Q: An arginine sits midway along a strand of this target site, flanked by two lysines and close to a glutamate. The protein is a TenpIN family toxin from a Fusobacterium type III toxin-antitoxin system, possibly just one domain of it.

The target sequence is: MSVRLFYILTAAFYSDHQDLKEIMKKQNRPYFMYQLIVNGIEFAIPLRSHIDHNDYFFIGYSPEGDKCGIDYSKAVIITDKNRYLESTTVKIRKSEYMMIVGKEHLIKKGFLKYIKKYVKAYKIVSQGKGSSAEQAVCQYSTLQNYHNELGI

The starting 64-residue minibinder is: MKKLKDNGLAIEKDGFLAEVYLENGKYKVYQAYRPDEKLAEVKTLKEAEEYIDKIKDEFVTVNE

A model of the two together, with the target as the first chain:
């Protein structure tokens, strides 16, 4: 039995969330969303083809040689599946699919670890401390939009 | 072949949907629903279509 791993976010998602920081601006991008429920909150994580940091699940290289993967730092919360998700058919490379199939639990585990990393960095930065790296984690993460949902 | 907003072209071959844009004298080929991954740059539209024919079978459907 096949399962759906990716969705396209609707135009309504982007229009309703214009004020969120660090959200991917180019629409019509696949979001990984298989069993990504954390404390009753459902997340979707975008597939990106140009990743220059370490907070992602690697699935291969683009034709131009850039790192591709599921980028934890750009995750969004989906509050209304009927309004914000499209079931548009999506294709990825066979090699990318082989990196994901059977490893969905590792993607979730990596995202949970990323959330902990973000929360730890925010705690330090909010105290007026923090290295440039910790400040960058906070500045460039979509999780800055979701402190209430994260209980921080 | 279907025109897109921004003067691009949508090209579908055997269920693989590509988008092609003329920029700086070259045709830049993307997969639909993968907007940040340029697949190739070629000099002519014919070359873009030939490229799409060549690579379309490397892709699989992942959301059913």
């Amino acid at each position: 039995m096949s399962v759906r791993l990716f969705y396209i976010l609707t135009a309504a998602f982007y229009s309703d969330h214009q004020d969120l920081k660090e959200i991917m601006k180019k629409q019509n991008r696949p979001y990984f969303m298989y069993q990504l429920i954390v404390n009753g909150i459902e997340f979707a994580i975008p597939l990106r083809s140009h990743i220059d940091h370490n907070d992602y699940f690697f699935i291969g290289y683009s034709p131009e040689g850039d790192k591709c993967g599921i980028d934890y730092s750009k995750a969004v919360i989906i509050t209304d599946k009927n309004r914000y998700l499209e079931s548009t058919t999506v294709k990825i490379r066979k090699s990318e699919y082989m990196m994901i199939v059977g490893k969905e639990h590792l993607i979730k585990k990596g995202f949970l670890k990323y959330i902990k990393k973000y929360v730890k960095a925010y705690k330090i930065v909010s105290q007026g401390k923090g290295s440039s790296a910790e400040q960058a984690v906070c500045q460039y993460s979509t999780l800055q939009n979701y402190h209430n949902e994260l209980g921080i | 072949m279907k025109k897109l907003k921004d003067n691009g072209l949508a090209i579908e071959k055997d269920g693989f949907l590509a988008e092609v844009y003329l920029e700086n004298g070259k045709y830049k080929v993307y997969q639909a629903y993968r907007p940040d991954e340029k697949l190739a740059e070629v000099k002519t539209l014919k070359e873009a279509e030939e490229y799409i024919d060549k690579i379309k079978d490397e892709f699989v459907t992942v959301n059913e």

How do the two meet?

A: Every structure and outcome here comes from a prediction, and none from an experiment. That arginine is target Arg93. The binder segment from Phe59 to Asn63 runs alongside its strand, making backbone hydrogen bonds to target Val90 and Ile92. A binder loop, Tyr33 to Lys38, covers the neighbouring surface around target Asn28, Ser49 and Pro63. This design is the current lead, against which substitutions are judged until a variant replaces it.

Q: What does Gln31Leu + Arg34Tyr + Glu37Asp do in the first round?

A: Gln31 hydrogen-bonds to the backbone of target Lys91. Arg34 and Glu37 both bond to target Ser49, and form salt bridges with target Glu96 and Arg93, respectively. Predicted affinity is far lower, and the variant has no reliable docked position. Disturbing both charge pairs may be responsible, but the three effects cannot be separated.

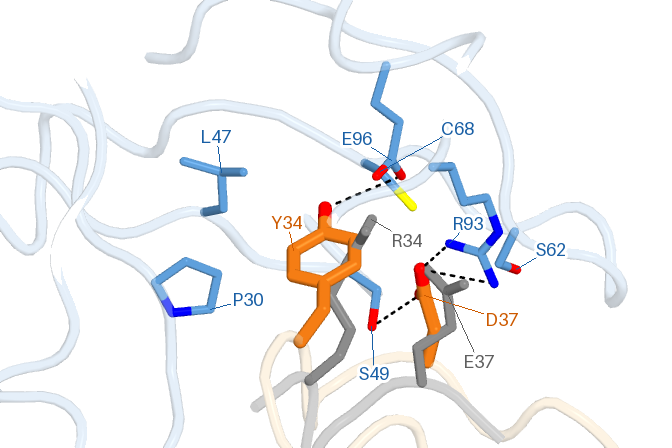
Arg34Tyr + Glu37Asp, with old side chains gray, new ones orange, and target residues including Ser49, Arg93 and Glu96 blue. Throughout, dashed lines are the polar contacts of just the one model drawn; only those that persist from model to model count as bonds in the text.

Q: How about Glu37Ile + Glu58Lys?

A: Besides its polar contacts, Glu37 rests against target Ser62 and Pro63, while Glu58 shares a backbone hydrogen bond with target Lys94. The pair is predicted to destabilize the complex severely, leaving its arrangement uncertain. Isoleucine cannot keep the salt bridge, and an added lysine may be unwelcome beside this positively charged strand.

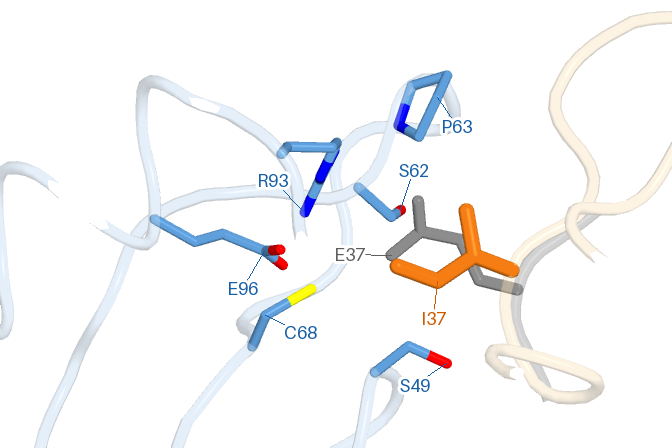
Glu37Ile beside target Ser49, Ser62, Pro63 and Arg93.

Q: And Arg34Lys + Glu58Met?

A: Arg34 touches target Leu47 as well as Ser49 and Glu96, and Glu58 binds through its backbone. Predicted affinity decreases sharply, with no dependable placement of the binder. Lysine keeps the charge but lacks arginine's broad hydrogen-bonding tip, which could matter, though the methionine may contribute too.

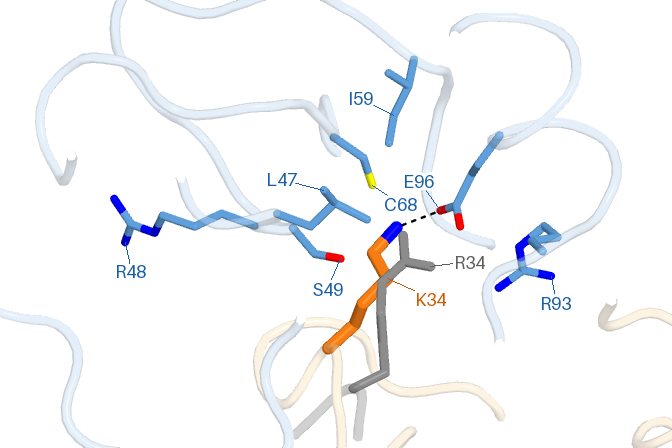
Arg34Lys among target Leu47, Ser49, Arg93 and Glu96.

Q: What happens with Gln31Glu + Asn63His?

A: Gln31 bonds to the target's Lys91 backbone, and Asn63 to target Arg4, Thr88 and Val90. The result is much lower predicted affinity. Glu31 finds no lasting partner, His63 only grazes target Thr89 and Tyr97, and binder Arg34 loses its bond to target Ser49. Both original amides probably suit the target's exposed backbone better.

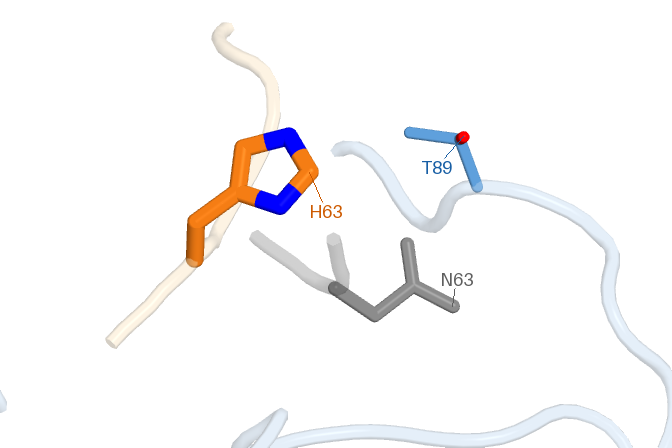
Asn63His near target Thr89, with the old binder superimposed on the new pose.

Q: Round five is Phe16Trp + Arg34Lys + Glu37Asp. How does it fare?

A: Phe16 brushes target Lys91, and the other two supply the salt bridges to target Glu96 and Arg93. Predicted affinity decreases greatly, and no convincing complex emerges. Every charge is preserved, which suggests that side-chain reach and shape matter too.

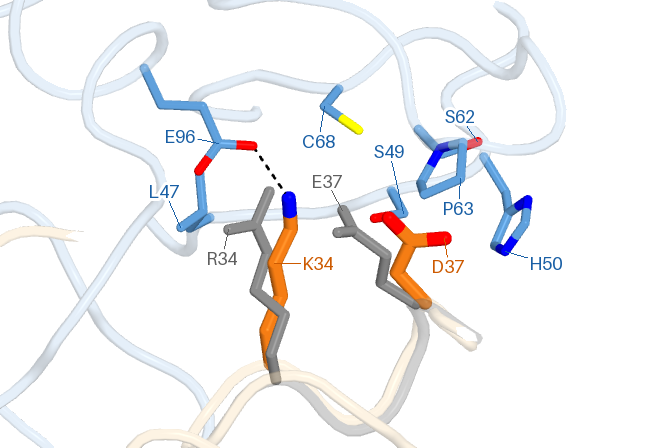
Arg34Lys + Glu37Asp with target Leu47, Ser49, Pro63 and Glu96.

Q: What comes of Glu37Phe + Val60Glu + Glu64Gln?

A: Glu37 pairs with target Arg93 but also lies near the like-charged target Glu96. Val60 leans on target Lys94 and Tyr97, and binder Glu64 skims target Ser2 and Arg4. Predicted affinity increases, and this variant becomes the current lead.

Phe37 lies against target Ser62, Pro63 and Arg93, Glu60 keeps valine's contacts, and Gln64 stays peripheral. Binder Asp36 switches its salt bridge from target Arg29 to Lys26, and binder Thr61 gains a hydrogen bond to target Lys91. The ring may offer useful packing while removing repulsion from Glu96, but no single substitution can take the credit.

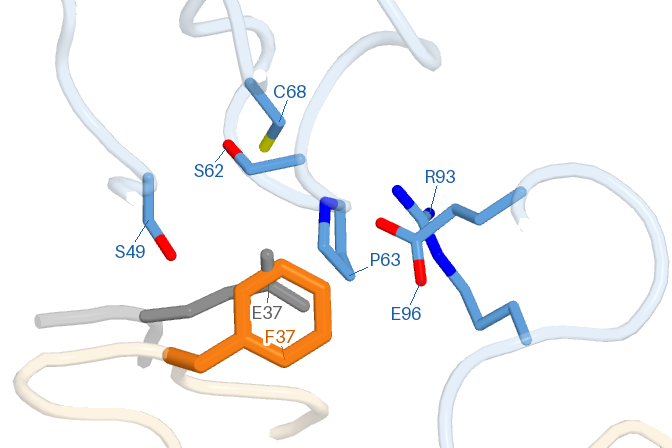
Glu37Phe beside target Ser62, Pro63, Arg93 and Glu96.

Q: What does Phe59Trp do on its own?

A: Phe59 lies along target Lys91, Ile92 and Arg93. Its replacement is predicted to destabilize the complex greatly. There is no trustworthy structure to inspect, but the larger ring plausibly fits poorly where the strands meet.

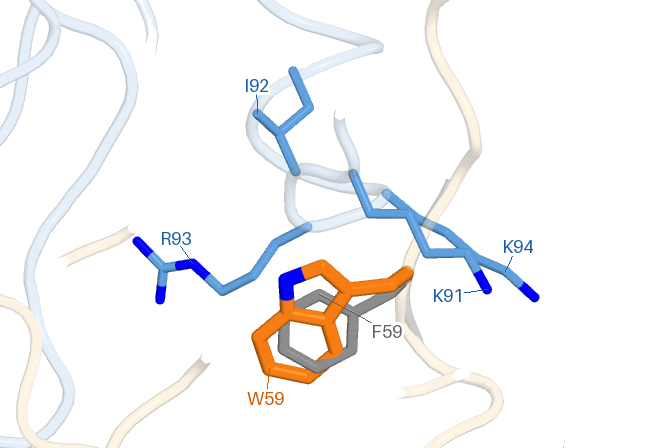
Phe59Trp along target Lys91, Ile92 and Arg93.

Q: And Lys3Leu + Glu60Leu?

A: Lys3 has no regular target partner. Glu60 pairs its backbone with target Ile92 and touches target Lys94 and Tyr97. Predicted affinity is essentially unchanged, so the current lead stays. Leu3 remains uninvolved and Leu60 keeps the same contacts, suggesting that negative charge is dispensable at position 60.

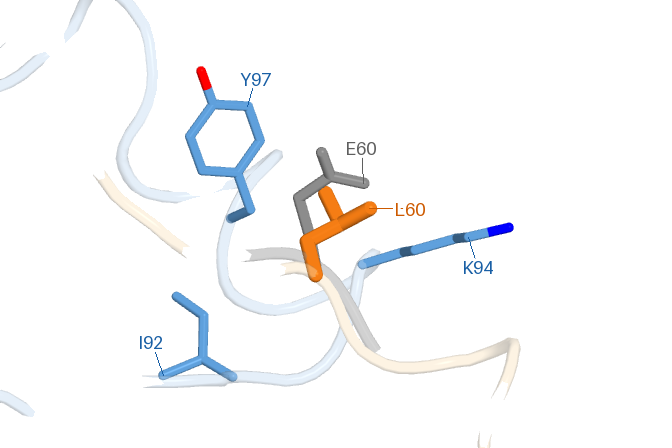
Glu60Leu with target Ile92, Lys94 and Tyr97.

Q: How does Phe16Val + Tyr33Trp + Asp57Glu compare?

A: Phe16 now rests on target Lys91, Tyr33 meets target Ile8, Asn28 and Thr88, and the Asp57 backbone bonds to target Lys94. Predicted affinity is much lower. Trp33 and Glu57 retain those partners, but Val16 loses Lys91, as does binder Thr61. Weaker support around that lysine is one possible cause.

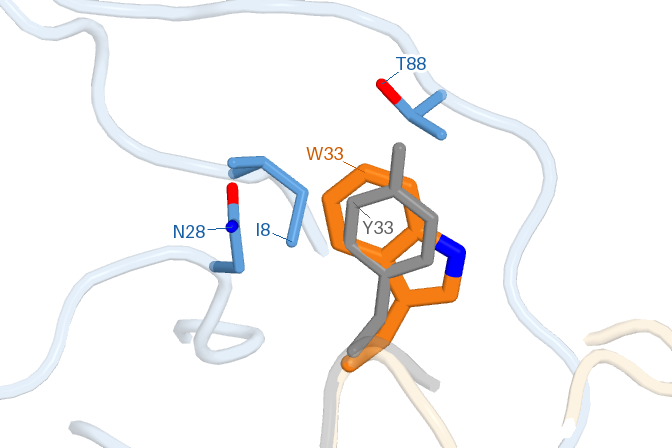
Tyr33Trp near target Ile8, Asn28 and Thr88.

Q: Round ten brings Gly15Phe + Phe59Leu. What follows?

A: Gly15 makes only glancing contact with target Lys91, where Phe59 also sits. Together, the substitutions are predicted to destabilize the complex strongly, and the binder's position becomes uncertain. Added bulk at 15, loss of the flat ring at 59, or both could spoil the fit.

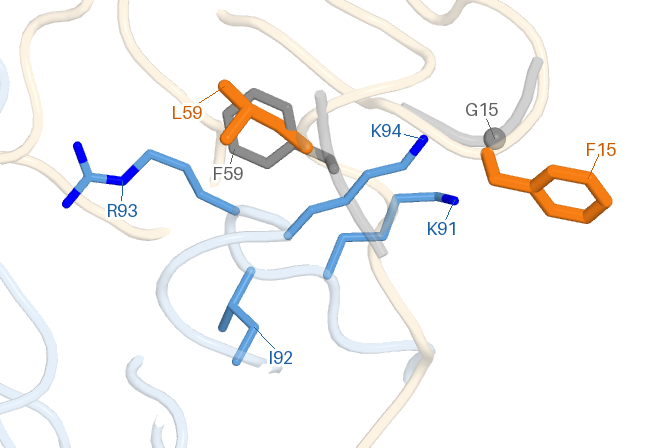
Gly15Phe + Phe59Leu by target Lys91 to Lys94, with the variant superimposed on the earlier design's pose.

Q: What about Tyr33Leu alone?

A: Tyr33 still touches target Ile8, Asn28 and Thr88. With leucine, predicted affinity is higher, making this the current lead. Leu33 keeps only Asn28, and binder Asn63 stops resting against target Arg4. These lost contacts do not explain the gain.

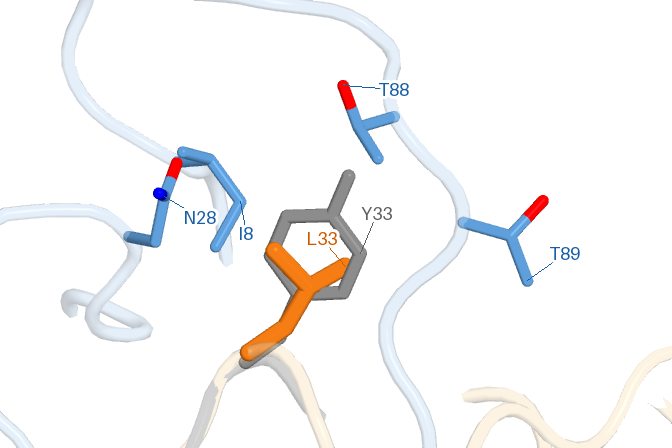
Tyr33Leu among target Ile8, Asn28, Thr88 and Thr89.

Q: What is the effect of Leu9Tyr + Phe59Trp?

A: Leu9 makes no sustained target contact, while Phe59 covers target Lys91 to Arg93. Predicted affinity decreases steeply. Tyr9 gains no partner and Trp59 touches the same stretch, but binder Gln31 and Asn63 lose hydrogen bonds to the target backbone at Lys91 and Val90. Despite some gains elsewhere, this fits round seven's suggestion that tryptophan disturbs the fit along the strand.

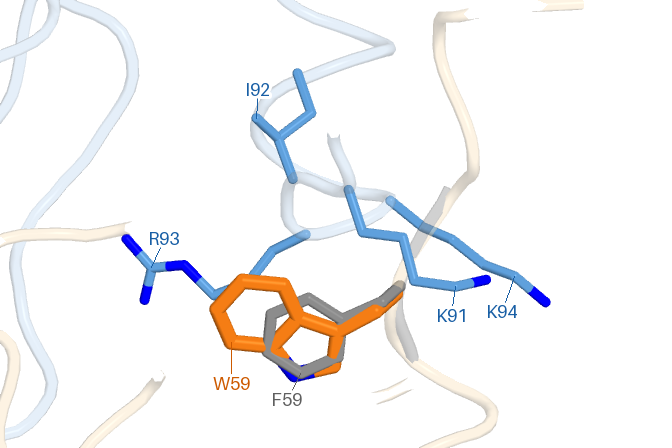
Phe59Trp next to target Lys91, Ile92, Arg93 and Lys94.

Q: And Gln31Ser + Leu33Tyr?

A: Gln31 bonds to the backbone of target Lys91, and Leu33 touches target Asn28. This combination is predicted to stabilize the complex and is carried forward as the current lead. Ser31 has no persistent target contact, and the restored Tyr33 now lies against target Thr89 and Lys91. The binder's Ala32 backbone bonds to target Asn28, while binder Arg34 reaches target Pro30 and regains its bond to Ser49.

Since tyrosine simply returns, Gln31Ser is the only difference from round six's design. The smaller residue may give the ring room to settle differently, so the preferred side chain at 33 seems to depend on its neighbour.

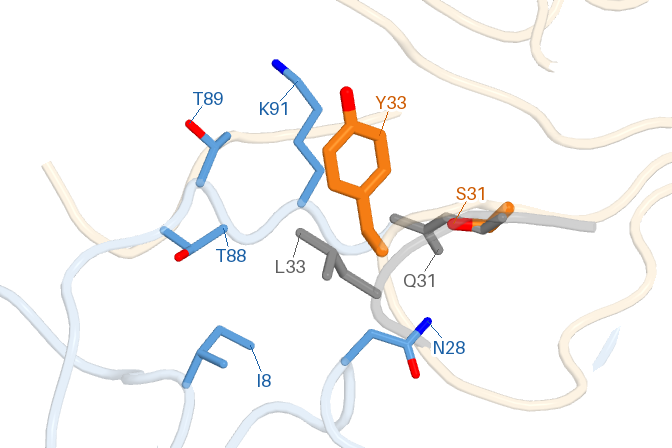
Gln31Ser + Leu33Tyr with target Asn28, Thr88, Thr89 and Lys91.

Q: Where does Pro35Glu + Glu60Ile + Gln64Ala land?

A: Pro35 sits against target Lys26, Asn28 and Arg29, Glu60 pairs with target Ile92, and the Gln64 backbone bonds to target Ser2. Predicted affinity is far lower. Glu35 gains backbone partners and a salt bridge to target Arg29, Ile60 keeps the existing contacts, and Ala64 loses Ser2. Several loop contacts gained in the previous round disappear, so proline's rigidity may be worth more than the new polar bonds.

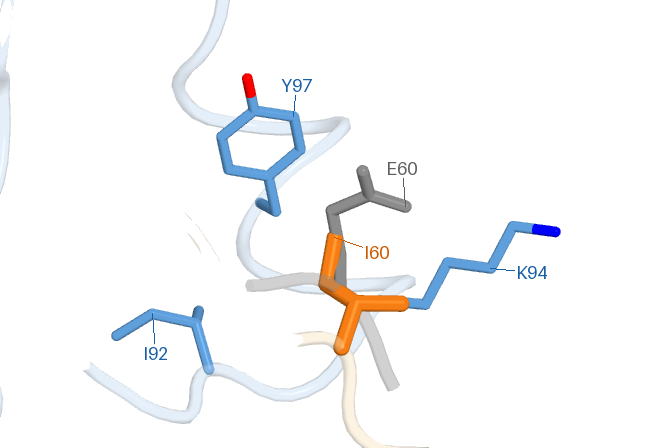
Glu60Ile beside target Ile92, Lys94 and Tyr97.

Q: What of Pro35Ala + Phe37His + Leu39Gln?

A: Pro35 has those same partners, Phe37 nestles among target Ser49, Ser62, Pro63 and Arg93, and Leu39 just reaches that proline. A large decrease in predicted affinity follows, with no well-defined binding arrangement. A looser loop and poorer nonpolar packing are both possible reasons.

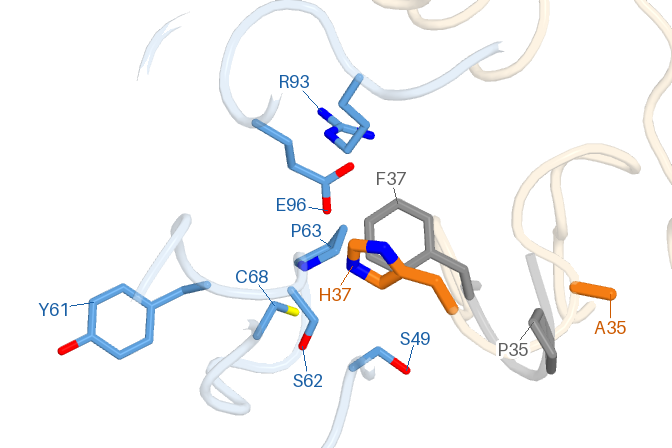
Pro35Ala + Phe37His with target Ser49, Ser62, Pro63 and Arg93.

Q: How does Phe37Thr behave by itself?

A: It removes the ring lying between target Pro63 and Arg93. That alone is predicted to destabilize the complex severely, and the binder cannot be placed reliably. Threonine is probably too short to span this patch, offering neither phenylalanine's surface nor the original glutamate's salt bridge.

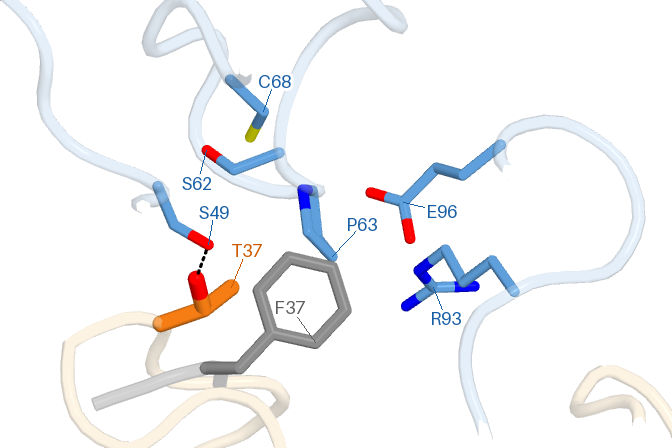
Phe37Thr among target Ser49, Ser62, Pro63 and Arg93.

Q: What happens with Arg34Lys + Pro35His + Phe59Trp?

A: Arg34 links target Ser49 and Glu96, Pro35 meets the target loop around Asn28, and Phe59 covers the target strand. Predicted affinity is again much lower, without a credible docked structure. Phe59Trp is harmful alone in round seven and might suffice here, so this says little about the other two.

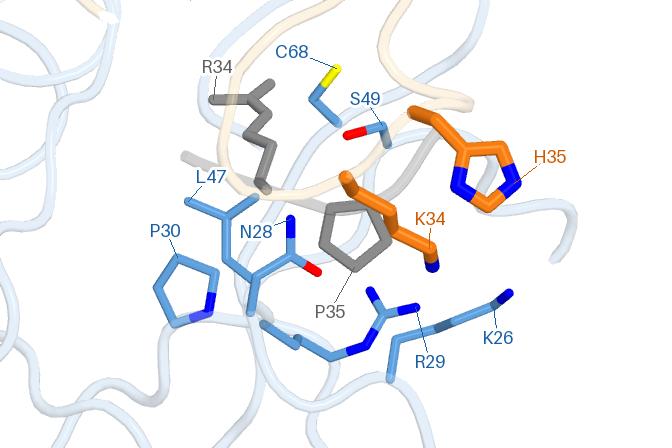
Arg34Lys + Pro35His near target Lys26, Asn28, Arg29 and Ser49, with the variant superimposed on the earlier design's pose.

Q: And Arg34His alone?

A: Arg34 rests on target Pro30 and Leu47, hydrogen-bonds to Ser49 and pairs with Glu96. Predicted affinity decreases sharply, and the binding geometry is unresolved. Histidine is shorter and mostly neutral, so it probably cannot connect those partners. Arginine appears valuable despite the nearby positive charge of target Arg93.

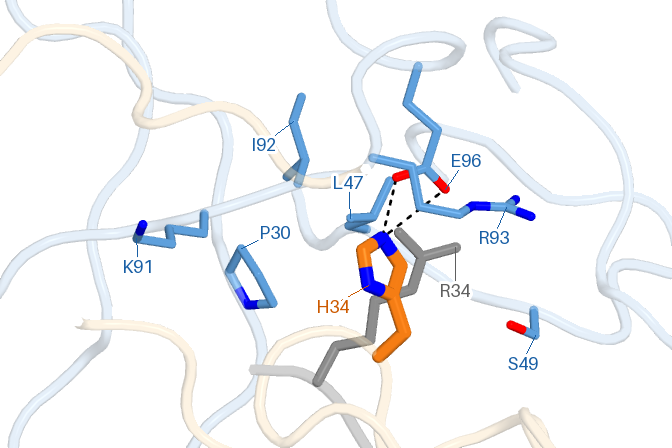
Arg34His with target Pro30, Leu47, Ser49, Arg93 and Glu96.

Q: Which design is best overall?

A: The one from round thirteen, which carries Gln31Ser + Glu37Phe + Val60Glu + Glu64Gln. Its predicted affinity is far higher than the starting design's, and its interface is modelled with confidence.

Its sequence is: MKKLKDNGLAIEKDGFLAEVYLENGKYKVYSAYRPDFKLAEVKTLKEAEEYIDKIKDEFETVNQ

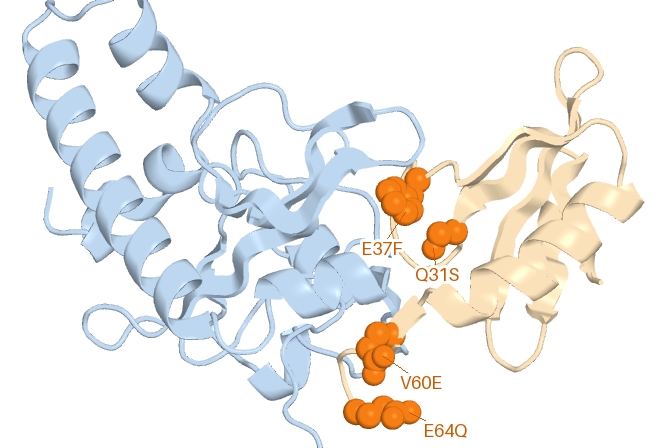
The whole final complex, with the target pale blue, the binder pale orange and side chains that differ from the start as orange spheres.

Q: So what does this target want from a binder?

A: In the binder's loop, the predictions favor arginine at 34 to reach target Ser49 and Glu96, and phenylalanine at 37 against target Pro63 and Arg93. They also favor a small serine at 31 alongside tyrosine at 33. Along the target strand, they favor phenylalanine at binder position 59 and backbone pairing through 60 and 62, with glutamate or leucine serving about equally at 60.

Binder Phe16, Pro35 and Asn63 look worth keeping, although that evidence comes only from combined substitutions. The clearest things to avoid are histidine at 34, threonine at 37 and tryptophan at 59. Even similar-looking replacements deserve caution, since every variant with lysine at 34 or aspartate at 37 has far lower predicted affinity.